The target is a stress-response A/B barrel domain-containing protein from Helotiales.

Target sequence: MTTEITRVTMIKIPEQYLDIALKGFETFTKNQKKDGEPYILSMAAGLAQGHVKEQGYTFVTKSVFKSKDDMEYYEKKCEGHLEYKKFLKENASVEGLMTCYFTSGVSWEIS

Starting antibody Fv, with the heavy chain (HC) and light chain (LC) each numbered sequentially: VH: QVQLVQSGAEVKKPGASVKVSCKAFGYNFIFSIIHWVRQAPGQGLEWVGWIYGGDGLTNYAQKFQGRVTMTRDTSISTAYMELSRLRSDDTAVYYCARPWGERRSLAIWGQGTMVTVSS VL: DIQMTQSPSSVSASVGDRVTIACRASESIEDFLNWYQQRPGKAPQLLIYAASKLASGVPSRFSGSGSGTDFTLTINSLQPEDFATYYCQQVHTTPWTFGGGTKLEIK

All structures and binding effects described here are computed predictions that have yet to be tested by experiment.

The first variant, HC Arg98Lys, scores about level with the starting design, which remains the parent, the best design so far. In CDR-H3, the arginine forms a salt bridge with target Glu90 but also lies near the positive charge of target Lys86. Lysine makes no lasting target contact, and a few contacts elsewhere lapse. Losing an attraction together with a repulsion may leave the balance unchanged.

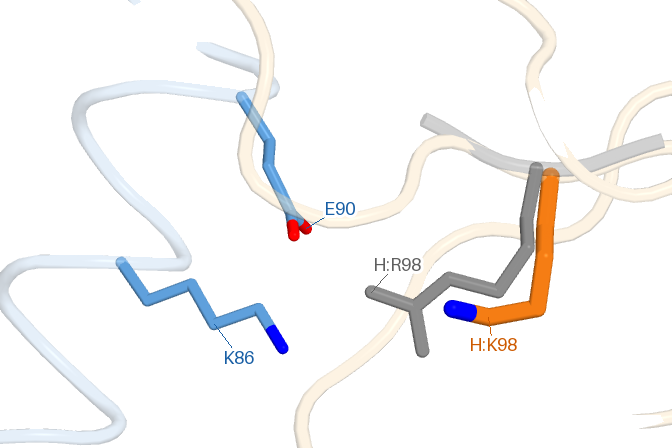
HC Arg98Lys beside target Lys86 and Glu90, with the old side chain in gray, the new one in orange and target residues in blue. The close-ups each come from a single predicted structure, whose polar contacts are dashed; the text counts only contacts that most of the models share.

HC Pro99Arg scores far below the parent and is discarded. The CDR-H3 proline rests against Glu90 on a target helix, whereas the arginine variant cannot be placed reliably on the target. A long, charged side chain may not fit here, or the loop may need the backbone restraint of proline.

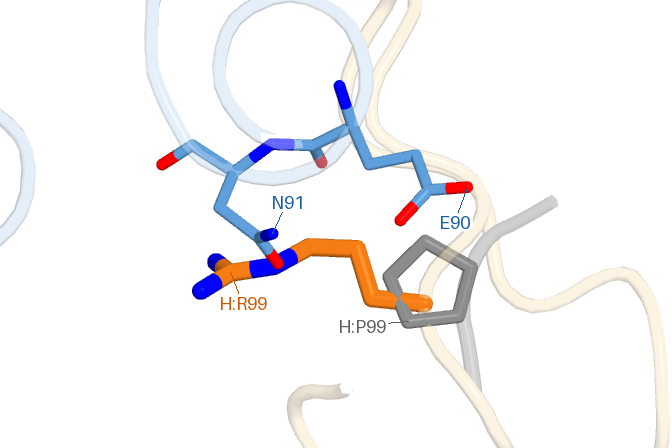
HC Pro99Arg laid onto the parent's pose, with target Glu90 and Asn91.

With HC Pro99His, the modelled interaction gets much weaker. The proline's contact with target Glu90 again gives way to an uncertain binding arrangement. Histidine and arginine differ in shape and usual charge, so their shared result suggests that the cost lies in added bulk or in losing the proline ring.

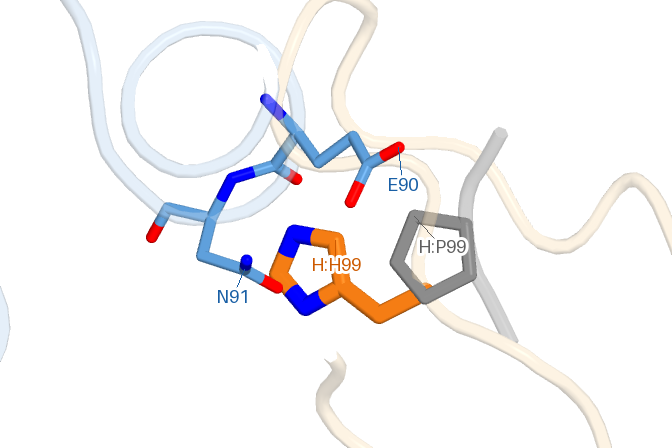
HC Pro99His superimposed on the parent's pose, with target Glu90 and Asn91.

HC Gly54Ser falls far below the parent. This CDR-H2 glycine only grazes target Thr27, and no dependable complex emerges with serine. So slight a contact does not explain the loss, but the loop may require a backbone conformation, or a close approach to the helix, that only glycine allows.

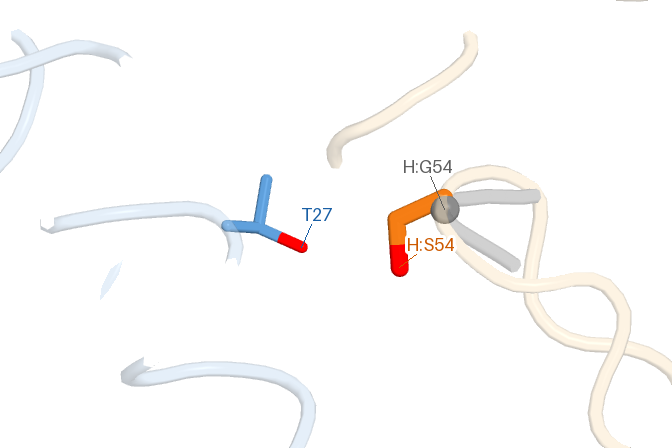
HC Gly54Ser laid onto the parent's pose, next to target Thr27.

HC Tyr52Trp weakens the modelled interaction and is not kept. The CDR-H2 tyrosine lies against target Ile20, Lys23 and Phe87, spanning two helices, and hydrogen-bonds to target Thr27. Tryptophan keeps that packing and extends it to target Gly24 and Thr27, but loses the hydrogen bond. The larger ring apparently cannot make up for a well-placed hydroxyl.

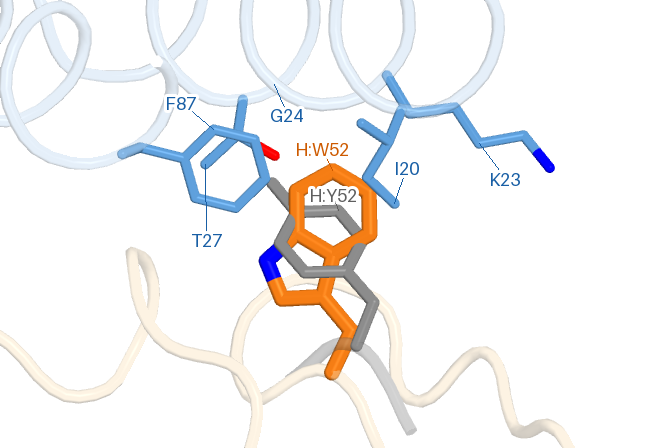
HC Tyr52Trp among target Ile20, Lys23, Gly24, Thr27 and Phe87.

The variant HC Ile33Met scores below the parent. Both side chains reach from CDR-H1 to target Ile20, Phe87 and Asn91, but with methionine, nearby HC Phe31 loses its contact with target Phe28. The flexible, unbranched chain may fit this largely hydrophobic patch less snugly and disturb its neighbour.

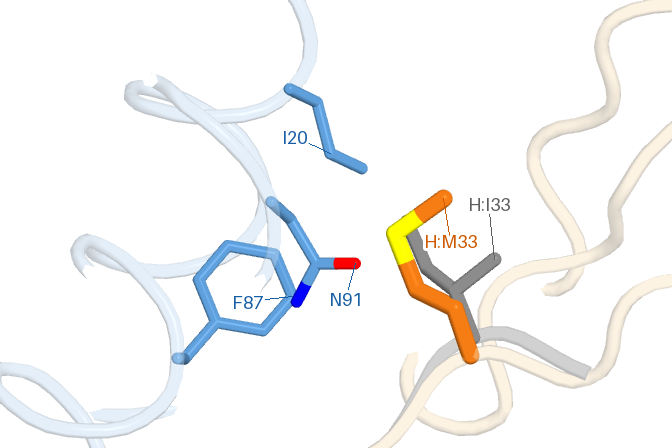
HC Ile33Met with target Ile20, Phe87 and Asn91.

LC Pro95Arg scores above the starting design and becomes the new parent. Neither residue at this CDR-L3 position makes a persistent target contact, but the adjacent LC Thr94 now meets target Gln16. The benefit is probably indirect, with removal of the proline letting the loop settle against the target helix.

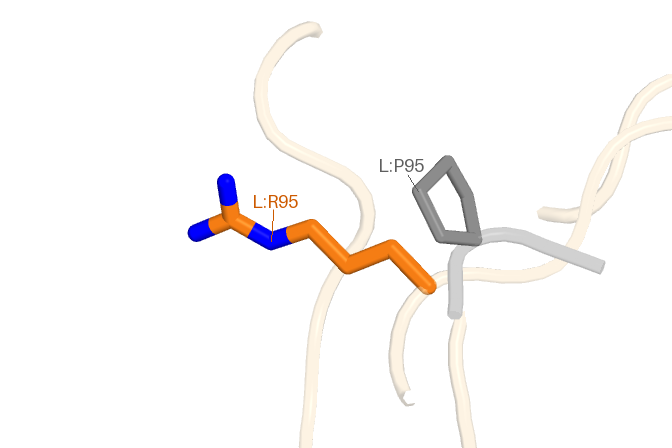
LC Pro95Arg, with no target residue close enough to be drawn.

HC Glu102Arg leaves the modelled interaction essentially unchanged and is not carried forward. The CDR-H3 glutamate lies against target Lys89, and arginine puts a like charge near that lysine. The backbone hydrogen bond from HC Arg103 to target Lys89 disappears, but so does an unfavourable approach of HC Asp55 to target Glu26. These effects may offset one another.

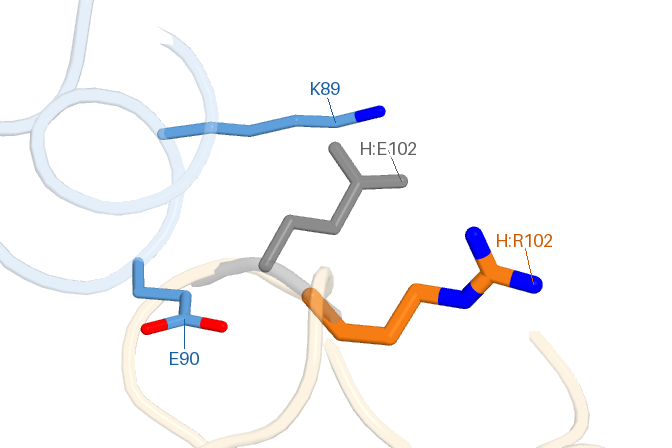
HC Glu102Arg near target Lys89 and Glu90.

With HC Ser105Lys, the modelled interaction gets stronger, and the substitution joins LC Pro95Arg in the parent. Neither serine nor lysine engages the target steadily from this CDR-H3 position. Elsewhere, HC Phe31 gains a contact with target Tyr84, while HC Arg103 and HC Arg104 lose backbone hydrogen bonds to target Lys89 and Glu90, respectively. A small shift toward aromatic packing could be responsible, although the contacts do not settle the cause.

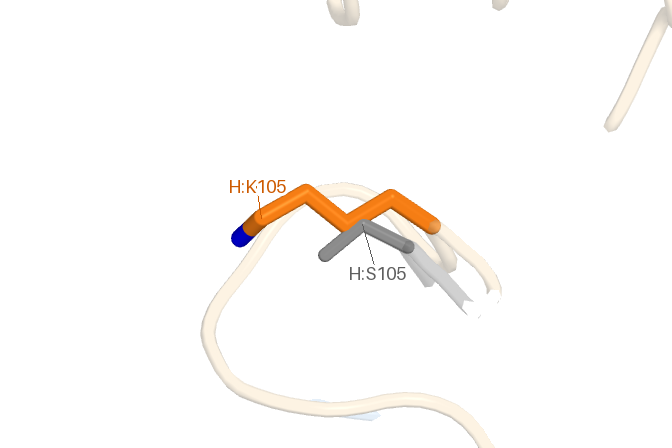
HC Ser105Lys, with no target residue near enough to appear.

LC Thr94Asn scores on a par with the parent, so threonine stays. Either residue contacts target Gln16 from CDR-L3. The backbone hydrogen bonds just lost return, and the HC Gly101 backbone bonds to target Glu90, while HC Arg104 gives up its bond to target Ser93. Added backbone hydrogen bonding thus does not necessarily improve the prediction.

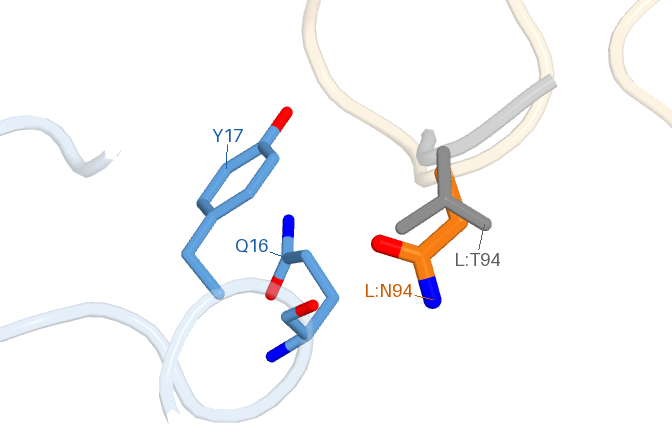
LC Thr94Asn beside target Gln16 and Tyr17.

HC Arg104Pro strengthens the modelled interaction and is carried forward. The CDR-H3 arginine hydrogen-bonds to target Tyr17 and Ser93 and lies against target Tyr17 and Asn91; proline keeps only the Asn91 contact. HC Arg103 regains its backbone bond to target Lys89, and LC Phe32 meets target Ser93. Meanwhile, HC Glu102 leaves target Lys89, and the backbones of LC His92 and LC Thr93 lose their bonds to target Tyr17. A gain despite these losses suggests that proline holds the loop in a suitable shape, which may matter more than polar contacts made by a flexible side chain.

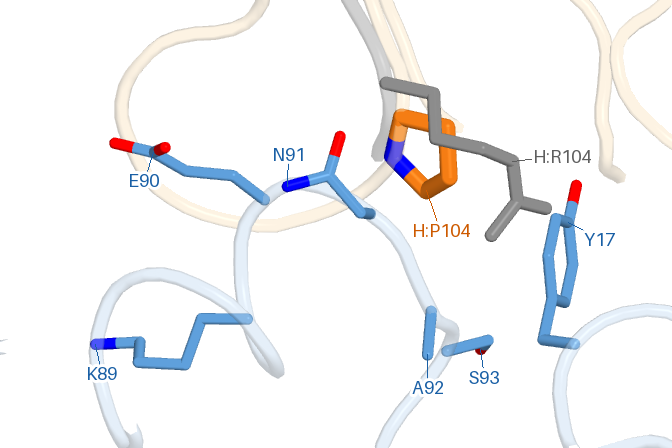
HC Arg104Pro with target Tyr17, Lys89, Glu90, Asn91, Ala92 and Ser93.

HC Trp100Asp makes no appreciable difference to the modelled interaction, and the parent is retained. The tryptophan in CDR-H3 leans on target Lys86, whereas aspartate loses that contact and sits near the like charge of target Glu90. HC Pro104 also shifts from target Asn91 to Tyr17. Tolerance of so drastic a change implies that the tryptophan contributes little on balance.

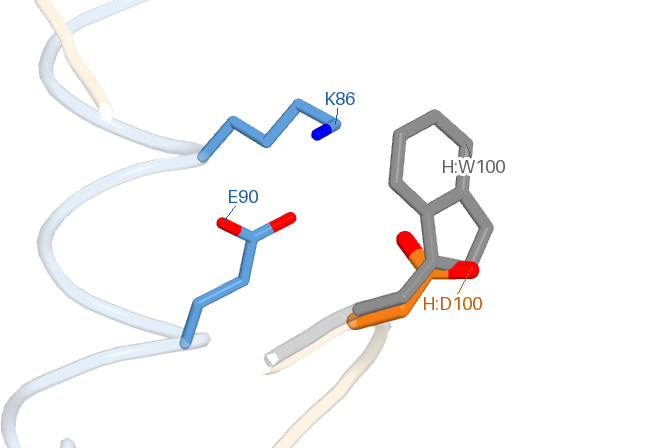
HC Trp100Asp near target Lys86 and Glu90.

HC Ile33Val scores below the parent and is set aside. Valine, shorter by a carbon, still reaches target Asn91 but no longer Ile20 or Phe87, and HC Pro104 trades target Asn91 for Tyr17. Taken with the methionine result, this suggests that the hydrophobic patch needs both the reach and the branched shape of isoleucine.

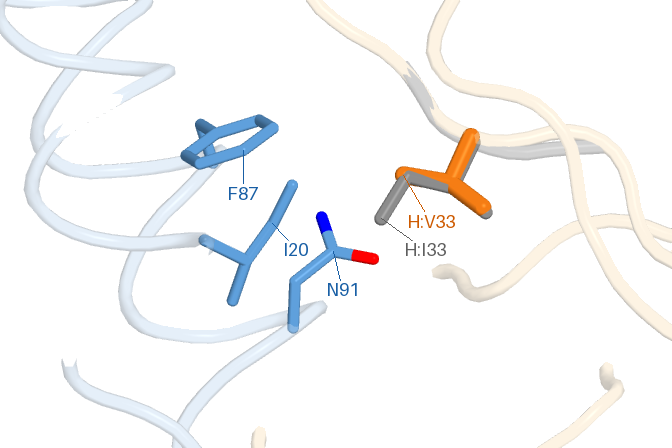
HC Ile33Val with target Ile20, Phe87 and Asn91.

For LC Val91Tyr, the modelled interaction is about as strong as before, and valine is kept. This CDR-L3 position hydrogen-bonds to target Tyr17 through its backbone, which either residue can do, plausibly explaining the tolerance. LC Phe32 moves from target Ser93 to Pro14, and HC Tyr52 loses touch with target Ile20, without evident net effect.

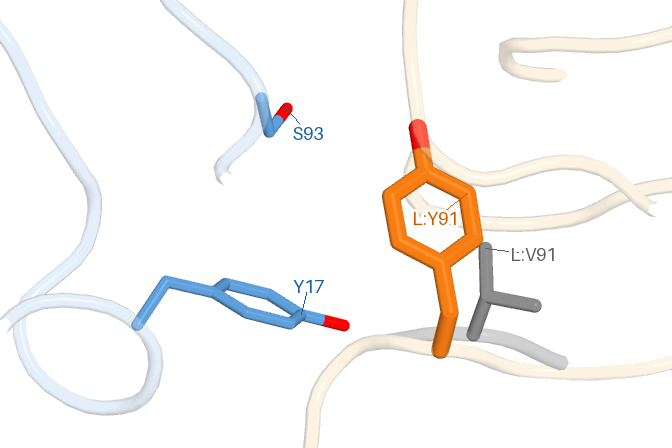
LC Val91Tyr beside target Tyr17 and Ser93.

HC Leu57Ser scores above the parent and is adopted. Both residues contact target Lys23 from CDR-H2. HC Pro104 adds a contact with target Tyr17, while HC Tyr52 parts from target Ile20. A small polar residue may suit the surroundings of a charged lysine better than leucine does, although the gain could also come from the adjustment in CDR-H3.

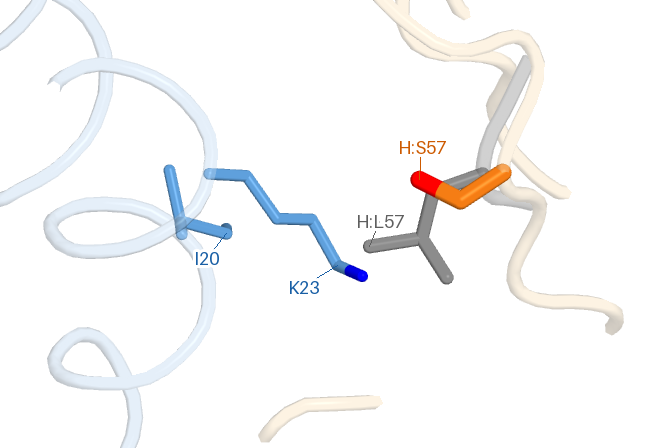
HC Leu57Ser near target Ile20 and Lys23.

The best design overall is HC Leu57Ser + HC Arg104Pro + HC Ser105Lys + LC Pro95Arg. It scores far above the starting design, and its interface is predicted with confidence.

Final sequence: VH: QVQLVQSGAEVKKPGASVKVSCKAFGYNFIFSIIHWVRQAPGQGLEWVGWIYGGDGSTNYAQKFQGRVTMTRDTSISTAYMELSRLRSDDTAVYYCARPWGERPKLAIWGQGTMVTVSS VL: DIQMTQSPSSVSASVGDRVTIACRASESIEDFLNWYQQRPGKAPQLLIYAASKLASGVPSRFSGSGSGTDFTLTINSLQPEDFATYYCQQVHTTRWTFGGGTKLEIK

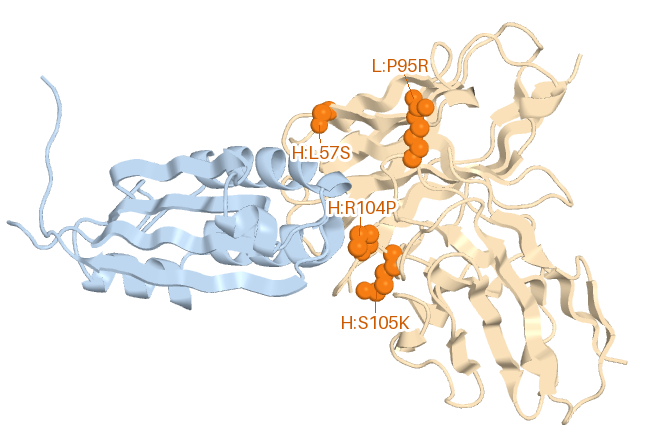
The whole final complex, with the target in pale blue, the binder in pale orange and the side chains that differ from the start as orange spheres.

The predictions favour a binder that fits closely across two target helices, one bearing Ile20, Lys23 and Thr27 and the other Phe87, Glu90 and Asn91. HC position 33 is best served by isoleucine, which bridges them, and HC position 52 by tyrosine, which combines aromatic packing with a hydrogen bond to target Thr27. HC Gly54 and HC Pro99 appear the most sensitive, since every replacement tried brings a large predicted loss. HC Phe31 also spans the helices and HC Trp50 covers target Ile20, although no variant tests their importance.

Around this core, the predictions favour a small polar residue at HC 57, proline at HC 104, lysine at HC 105 and arginine at LC 95. The latter two make no steady target contact and probably act through loop shape. HC 98, 100 and 102 and LC 91 and 94 each tolerate the substitution tried, with no predicted gain. The changes to avoid, on this computed evidence, are adding a side chain at HC 54, putting a bulky residue at HC 99, trading the hydroxyl at HC 52 for a larger ring, and using a shorter or unbranched side chain at HC 33.